The target is a DUF5063 domain-containing protein from Flavobacteriaceae.

Target sequence: MSKLRKLIDEITEFGINPKVELTDKTDVLKNLLVGIYSEFLNVEFEFDETDYDEEPDFNYNEIKENVKSNFPNFDWYSMVLDSNKMEPNIEIGIGDELDDLADIIKDLLAVKWRMDNTSKNDALWHFEFSMRTHSEQHLVDLLKRLKDRNE

Starting minibinder sequence: SRYDLSENPEFRREAFELAREANRERARRRRARDARSDDDRELLARLDREFLRMLIDELLEAAREAQ

Folding the sequences together gives this model.
């Protein structure tokens, strides 16, 4: 958990602190995303049956504004929606780097709150749940996009 | 869009509630067993993660078929 907690602390700073003082923020972000995905693929937990209070409703728009402040060049990008399809059935969609990171950070802030206020096992259950239902796709899309950047 | 389901707040709430309930029921059945050890704990932790993954995959597939 301490490795995952450190990764969560570092990546969520981009969503709660409008001016993170780092050089090469994009390279730092890539490393954090890779680390978080590795932790997700290897996570284990026992189910904690305790009924805990709900985490706060972390505000997406506030998170996204802080992300924008830290990454002012983040923007929309094109992506292939279903890699199993080939011509003539290729579907092209539009992603949003700010949305991807804000969604990831919002989910991880809820995990962090549970690390602080519930149990390790409960936090890891929520990490698995939120990644698998929501933020994993944003993470892999954002990683692919960050690889493609030529700035 | 690939995000339509995952960003649907009603789906997320319903999936969360169903997943919690299924995990509680599974835990009640496990408590009915009397064998516990360190090796059993590690196995059970891996099985808890795998159960949740399978359950989420089933919930996602069912929701996609309903669209």
């Amino acid at each position: 958990m301490s490795k995952l907690r450190k990764l969560i602390d570092e990546i969520t700073e981009f969503g709660i602190n409008p001016k993170v003082e780092l050089t090469d923020k994009t390279d730092v972000l890539k490393n954090l995303l890779v680390g978080i995905y590795s932790e997700f693929l290897n996570v284990e937990f026992e189910f904690d049956e305790t009924d805990y209070d709900e985490e706060p409703d972390f505000n997406y728009n506030e998170i996204k504004e802080n992300v924008k402040s830290n990454f002012p060049n983040f923007d929309w990008y094109s992506m292939v929606l279903d890699s199993n399809k080939m011509e003539p059935n290729i579907e092209i969609g539009i992603g949003d780097e700010l949305d991807d990171l804000a969604d990831i950070i919002k989910d991880l802030l809820a995990v962090k709150w549970r690390m602080d206020n519930t149990s390790k096992n409960d936090a890891l259950w929520h990490f698995e749940f939120s990644m698998r239902t929501h933020s994993e796709q944003h993470l892999v899309d954002l990683l692919k996009r960050l690889k493609d950047r030529n700035e | 869009s690939r995000y339509d389901l995952s960003e649907n707040p009603e789906f997320r709430r319903e999936a969360f509630e169903l997943a919690r309930e299924a995990n509680r029921e599974r835990a009640r059945r496990r408590r009915a067993r009397d064998a516990r050890s360190d090796d059993d704990r590690e196995l059970l932790a891996r099985l808890d993660r795998e159960f949740l993954r399978m359950l989420i995959d089933e919930l996602l597939e069912a929701a996609r078929e309903a669209q």

All structures and outcomes here are computed predictions, and none has been confirmed by experiment.

## Step 1

The starting design is the first template. What does R12E, in the binder's second helix, do to it?

Result: The variant scores far below the template and is dropped. R12 forms a salt bridge with target D107, and both rests against and hydrogen bonds to target H134. With glutamate there, the binder cannot be placed reliably. Turning a positive charge negative near an aspartate plausibly replaces attraction with repulsion.

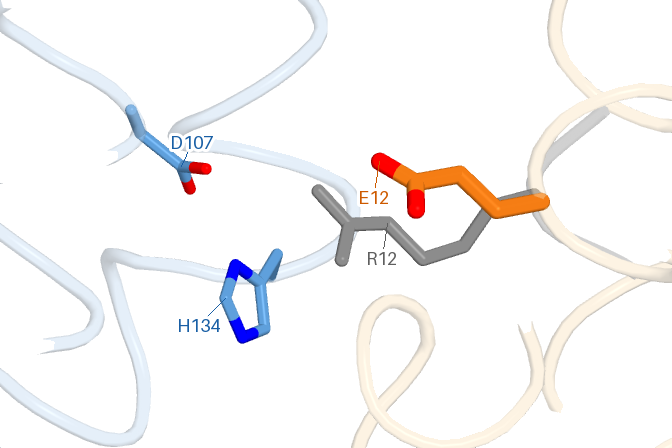
R12E near target D107 and H134, with the old side chain gray, the new one orange and target residues blue. The close-ups each come from a single predicted structure, whose polar contacts are dashed; some don't hold up in repeat predictions, and the text doesn't count them.

## Step 2

How does N23F, farther along the second helix, affect the design?

Result: It is predicted to strengthen binding and joins the template. N23 lies against target F47 and W125 and hydrogen bonds to the tryptophan. Phenylalanine gives up that bond but keeps both neighbors, suggesting that this aromatic patch favors another ring over a small polar amide.

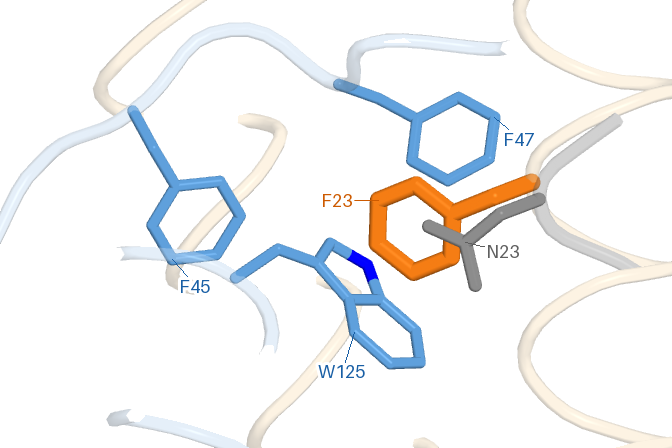
N23F beside target F45, F47 and W125.

## Step 3

What follows from Y3R in the binder's first helix?

Result: The substitution is predicted to be advantageous and is carried forward. Y3 contacts target M79, Q137 and H138 and hydrogen bonds to target D141. Arginine leaves H138, reaches target L81 and bonds to its backbone, and forms a salt bridge with D141. The new charge pair may outweigh the backbone bonds that neighboring binder R2 loses.

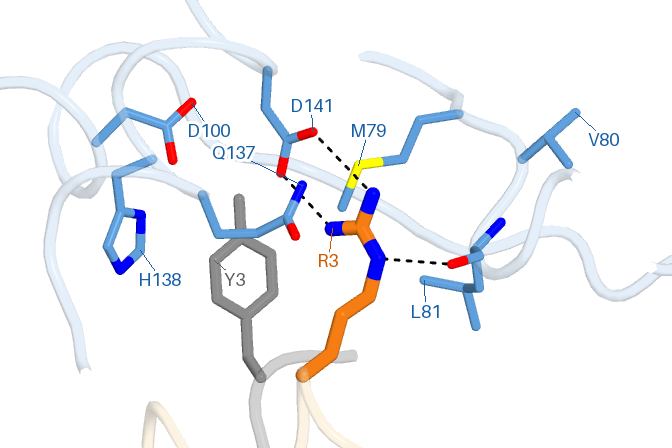
Y3R among target M79, L81, Q137, H138 and D141.

## Step 4

R12N/R46N replaces arginines in the second and third helices. How does the pair fare?

Result: It scores below the template, which stays unchanged. N12 loses the arginine's hydrogen bond and packing with target H134 and only grazes target F129 and T133. N46 gives up contact with target E44. Asparagine may be too short at either site, but the two effects cannot be separated.

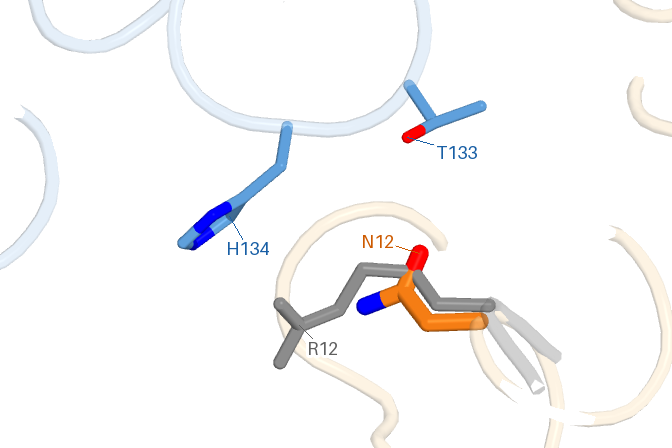
R12N with target T133 and H134.

## Step 5

Does L52M, in the third helix, change the prediction?

Result: It is predicted to be tolerated, scoring about level, and the template keeps leucine. Both side chains nestle against target F45, W125, E128 and F129. Binder R53 and D57 lose salt bridges, yet a flexible hydrophobic residue of similar size appears to fill this site adequately.

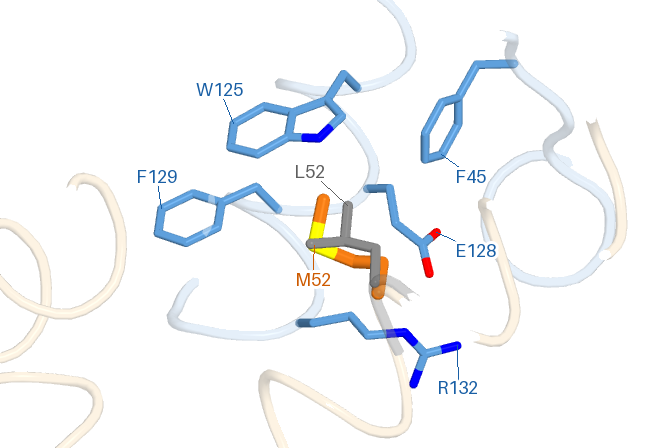
L52M amid target F45, W125, E128, F129 and R132.

## Step 6

What happens when A45H/L52H puts two histidines into the third helix?

Result: The pair is predicted to impair binding severely and is discarded. H45 meets target F45 and E46 more fully than alanine does, and H52 keeps the leucine's neighbors, so the contacts alone do not explain the drop. Burying a polar ring among target F45, W125 and F129 may be costly, although L52H is not tested alone.

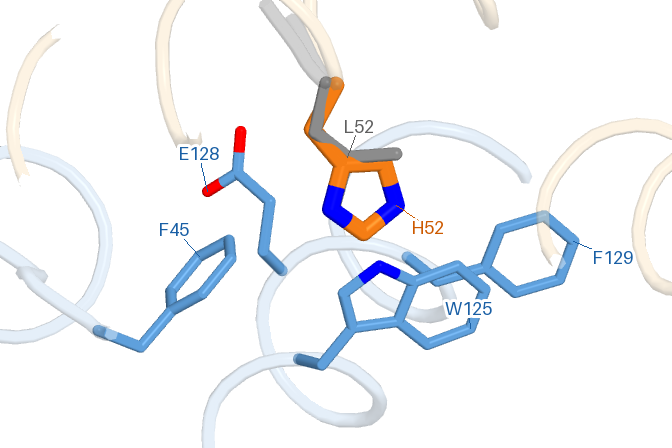
L52H against target F45, W125, E128 and F129.

## Step 7

E7S/F16V shortens side chains in the first and second helices. Where does it score?

Result: It scores far below the template, and neither substitution is kept. S7 loses the glutamate's hydrogen bond to target H138 and merely brushes target H134. V16 still touches target W125 and F129 but, unlike phenylalanine, misses H126. Lost reach toward the histidines is a possible cause, despite new polar contacts elsewhere.

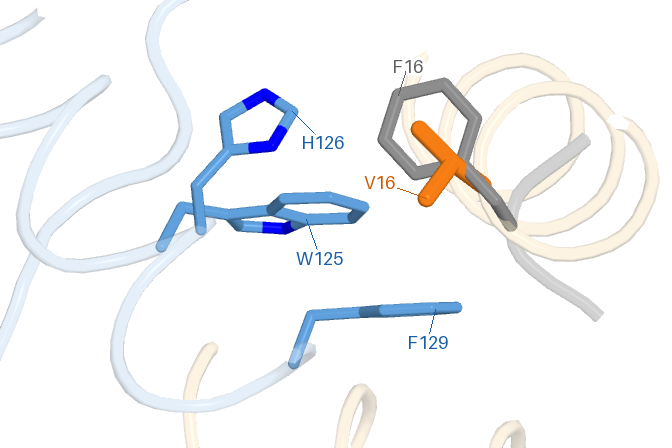
F16V facing target W125, H126 and F129.

## Step 8

What is the effect of R3L/A27Y/D48W/R49L, spread over all three helices?

Result: The set is predicted to be highly damaging and is rejected. In the template, R3 pairs with target D141, D48 bonds to the backbone of target F47, and R49 to that of target L41 and V43. A27 sits at the edge of target F47 and E49. The variant has no dependable bound arrangement, perhaps because polar anchors give way to hydrophobic bulk.

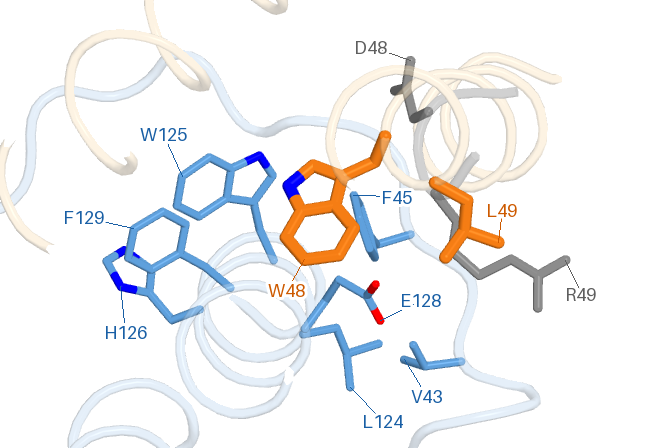
R49L and D48W, with the variant laid onto the earlier design's pose, near target V43, F45, W125 and E128.

## Step 9

How does the third helix respond to the charge reversal R53E?

Result: The score is essentially unchanged, so R53 stays. Arginine pairs with target E128 while lying near the positive target R132. Glutamate does the reverse, pairing with R132 while lying near E128. Each has one attraction and one repulsion, which probably explains the tie.

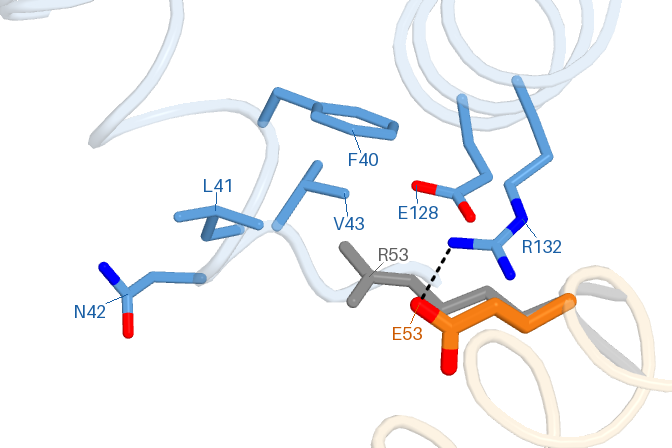
R53E with target F40, E128 and R132.

## Step 10

What does R3Q/E7I/A15Q/A19R, in the first two helices, do?

Result: Binding is predicted to weaken sharply, and the template stands. The set removes the charge that R3 offers target D141 and the group with which E7 bonds to target H138. It also puts long polar side chains where A15 meets target F129 and A19 meets target W125 and F129. No trustworthy placement emerges, so lost anchors and crowding both remain possible causes.

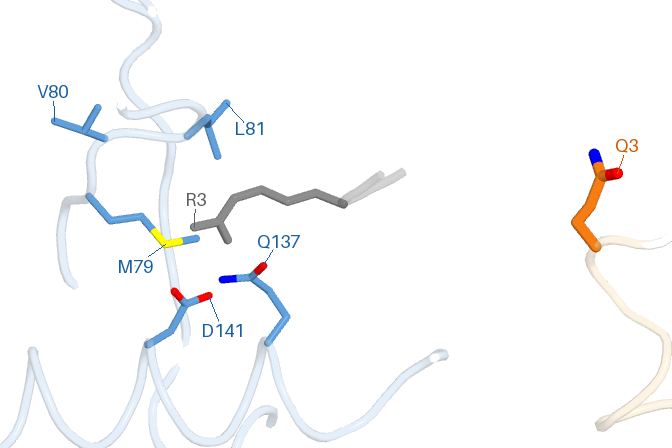
R3Q, with the variant laid onto the earlier design's pose, near target M79, L81, Q137 and D141.

## Step 11

How does R12E/R49Y, in the second and third helices, compare with the template?

Result: It scores far below and is set aside. R12 hydrogen bonds to target H134 and R49 to the backbone of target L41 and V43, whereas the variant's position is too uncertain to assign contacts. Given step 1, R12E could account for the loss, leaving the effect of tyrosine unknown.

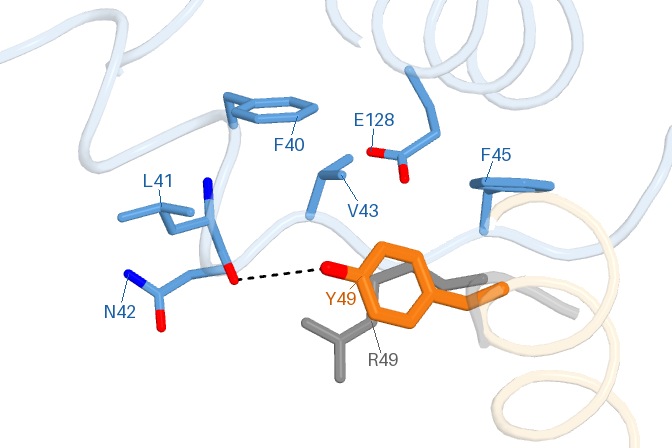
R49Y near target L41, V43, F45 and E128.

## Step 12

A45R/L60F enlarges two residues of the third helix. What is the outcome?

Result: The pair is predicted to improve binding greatly and enters the template. A45 and L60 make only glancing contact with the target. R45 lies along target F45 and E46 and forms a salt bridge with the latter, while F60 settles against target T133. Both seem to extend the interface, and neither can be credited alone.

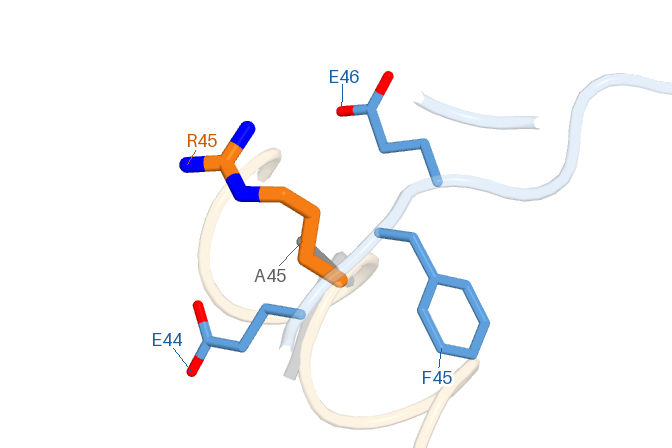
A45R beside target E44, F45 and E46.

## Step 13

What comes of F16E/R33Q/D34G/A35P, in the second helix and the following loop?

Result: The variant scores above the template and replaces it. E16 retains the phenylalanine's contact with target W125 and F129, and hydrogen bonds to target H126 instead of simply resting against it. The other three positions have no persistent target contact before or after. The gain could reflect the new bond or the influence of glycine and proline on the loop's shape.

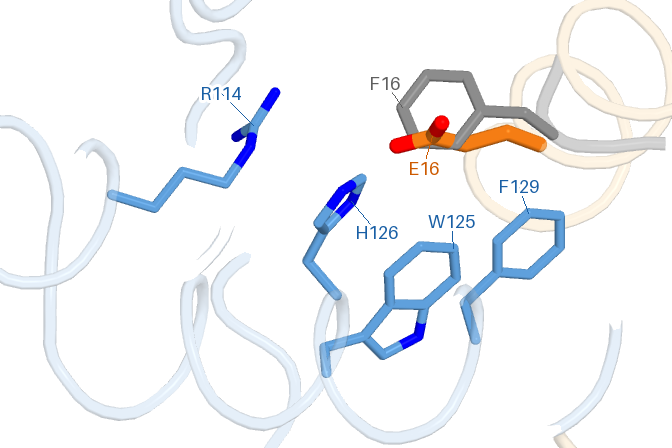
F16E with target R114, W125, H126 and F129.

## Step 14

Does A22E, in the second helix, move the score?

Result: It is predicted to be tolerated, with no clear gain, and is not adopted. Neither alanine nor glutamate engages the target steadily here, which probably explains the indifference, although binder D48 loses its contacts in this model.

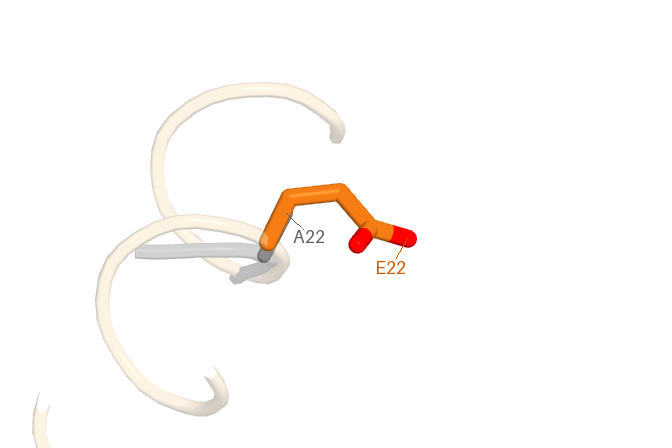
A22E, with no target residue close enough to be drawn.

## Step 15

How does A19I/D39E, in the second and third helices, perform?

Result: It scores about the same as the template, which is retained. A19 touches target W125 and F129, while I19 touches only W125, so the added bulk seems to buy nothing. Binder position 39 stays off the interface with either acid.

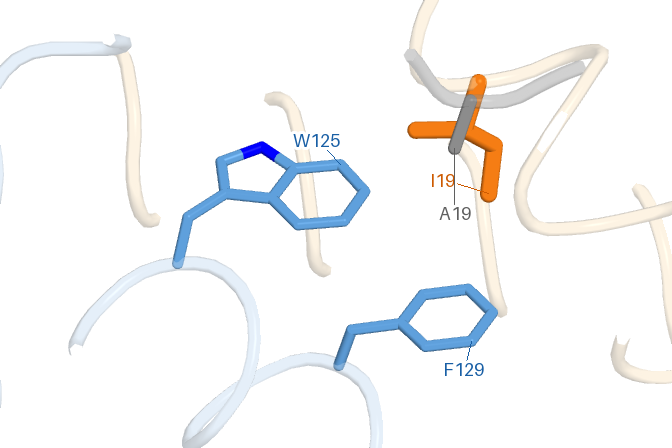
A19I next to target W125 and F129.

## Step 16

What happens when R12Q/R45D/D48K/R53E alters charges in the second and third helices?

Result: The combination is predicted to be strongly damaging and is not kept. Q12 trades packing against target T133 and H134 for hydrogen bonds to T133. D45 loses the arginine's packing and brings a negative charge near target E46. K48 pairs with E46 and shifts its backbone bond from target F47 to F45, while binder R41 loses its bridge to E46. E53 again pairs with target R132. Since R53E alone is neutral in step 9, the other substitutions are likelier causes.

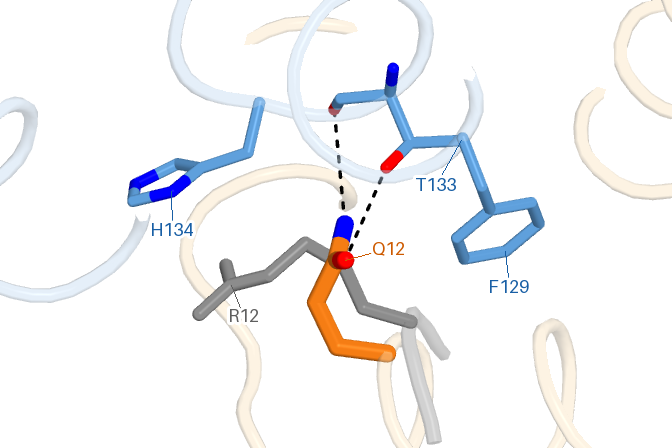
R12Q near target F129, T133 and H134.

## The final design

The best design overall is the template from step 13. It carries Y3R/F16E/N23F/R33Q/D34G/A35P/A45R/L60F, scores far above the start and has a confidently predicted interface.

Final sequence: SRRDLSENPEFRREAEELAREAFRERARRRRAQGPRSDDDRELLRRLDREFLRMLIDELFEAAREAQ

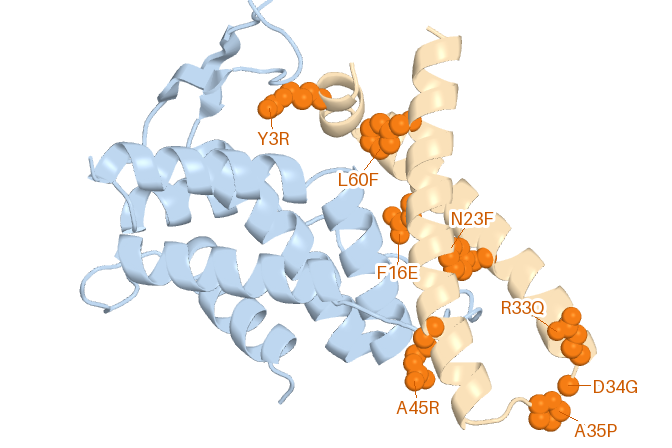
The whole final complex, with the target pale blue, the binder pale orange and side chains that differ from the start as orange spheres.

## What this target wants

The predictions favor hydrophobic cover for the target's aromatic surface of F45, F47, W125 and F129. The binder supplies phenylalanine at 23 and leucine or methionine at 52, supported by A15, A19 and I56. Position 16 accommodates phenylalanine or glutamate, both long enough to reach target H126.

Around that core, the predictions favor long polar side chains: arginine at 3 for target D141 and L81, and arginine at 12 beside target H134. Binder E7 bonds to target H138, while binder D48 and R49 hold the backbone of a target loop, though these three are only changed alongside other substitutions. Arginine at 45 and phenylalanine at 60 are favored as a pair. Position 53 accepts either charge.

The clearest thing to avoid is glutamate at binder position 12. Combined substitutions also caution, less decisively, against histidine at 52, aspartate at 45, shorter side chains at 7, 12 and 16, and hydrophobic replacements for the polar anchors at 3, 48 and 49.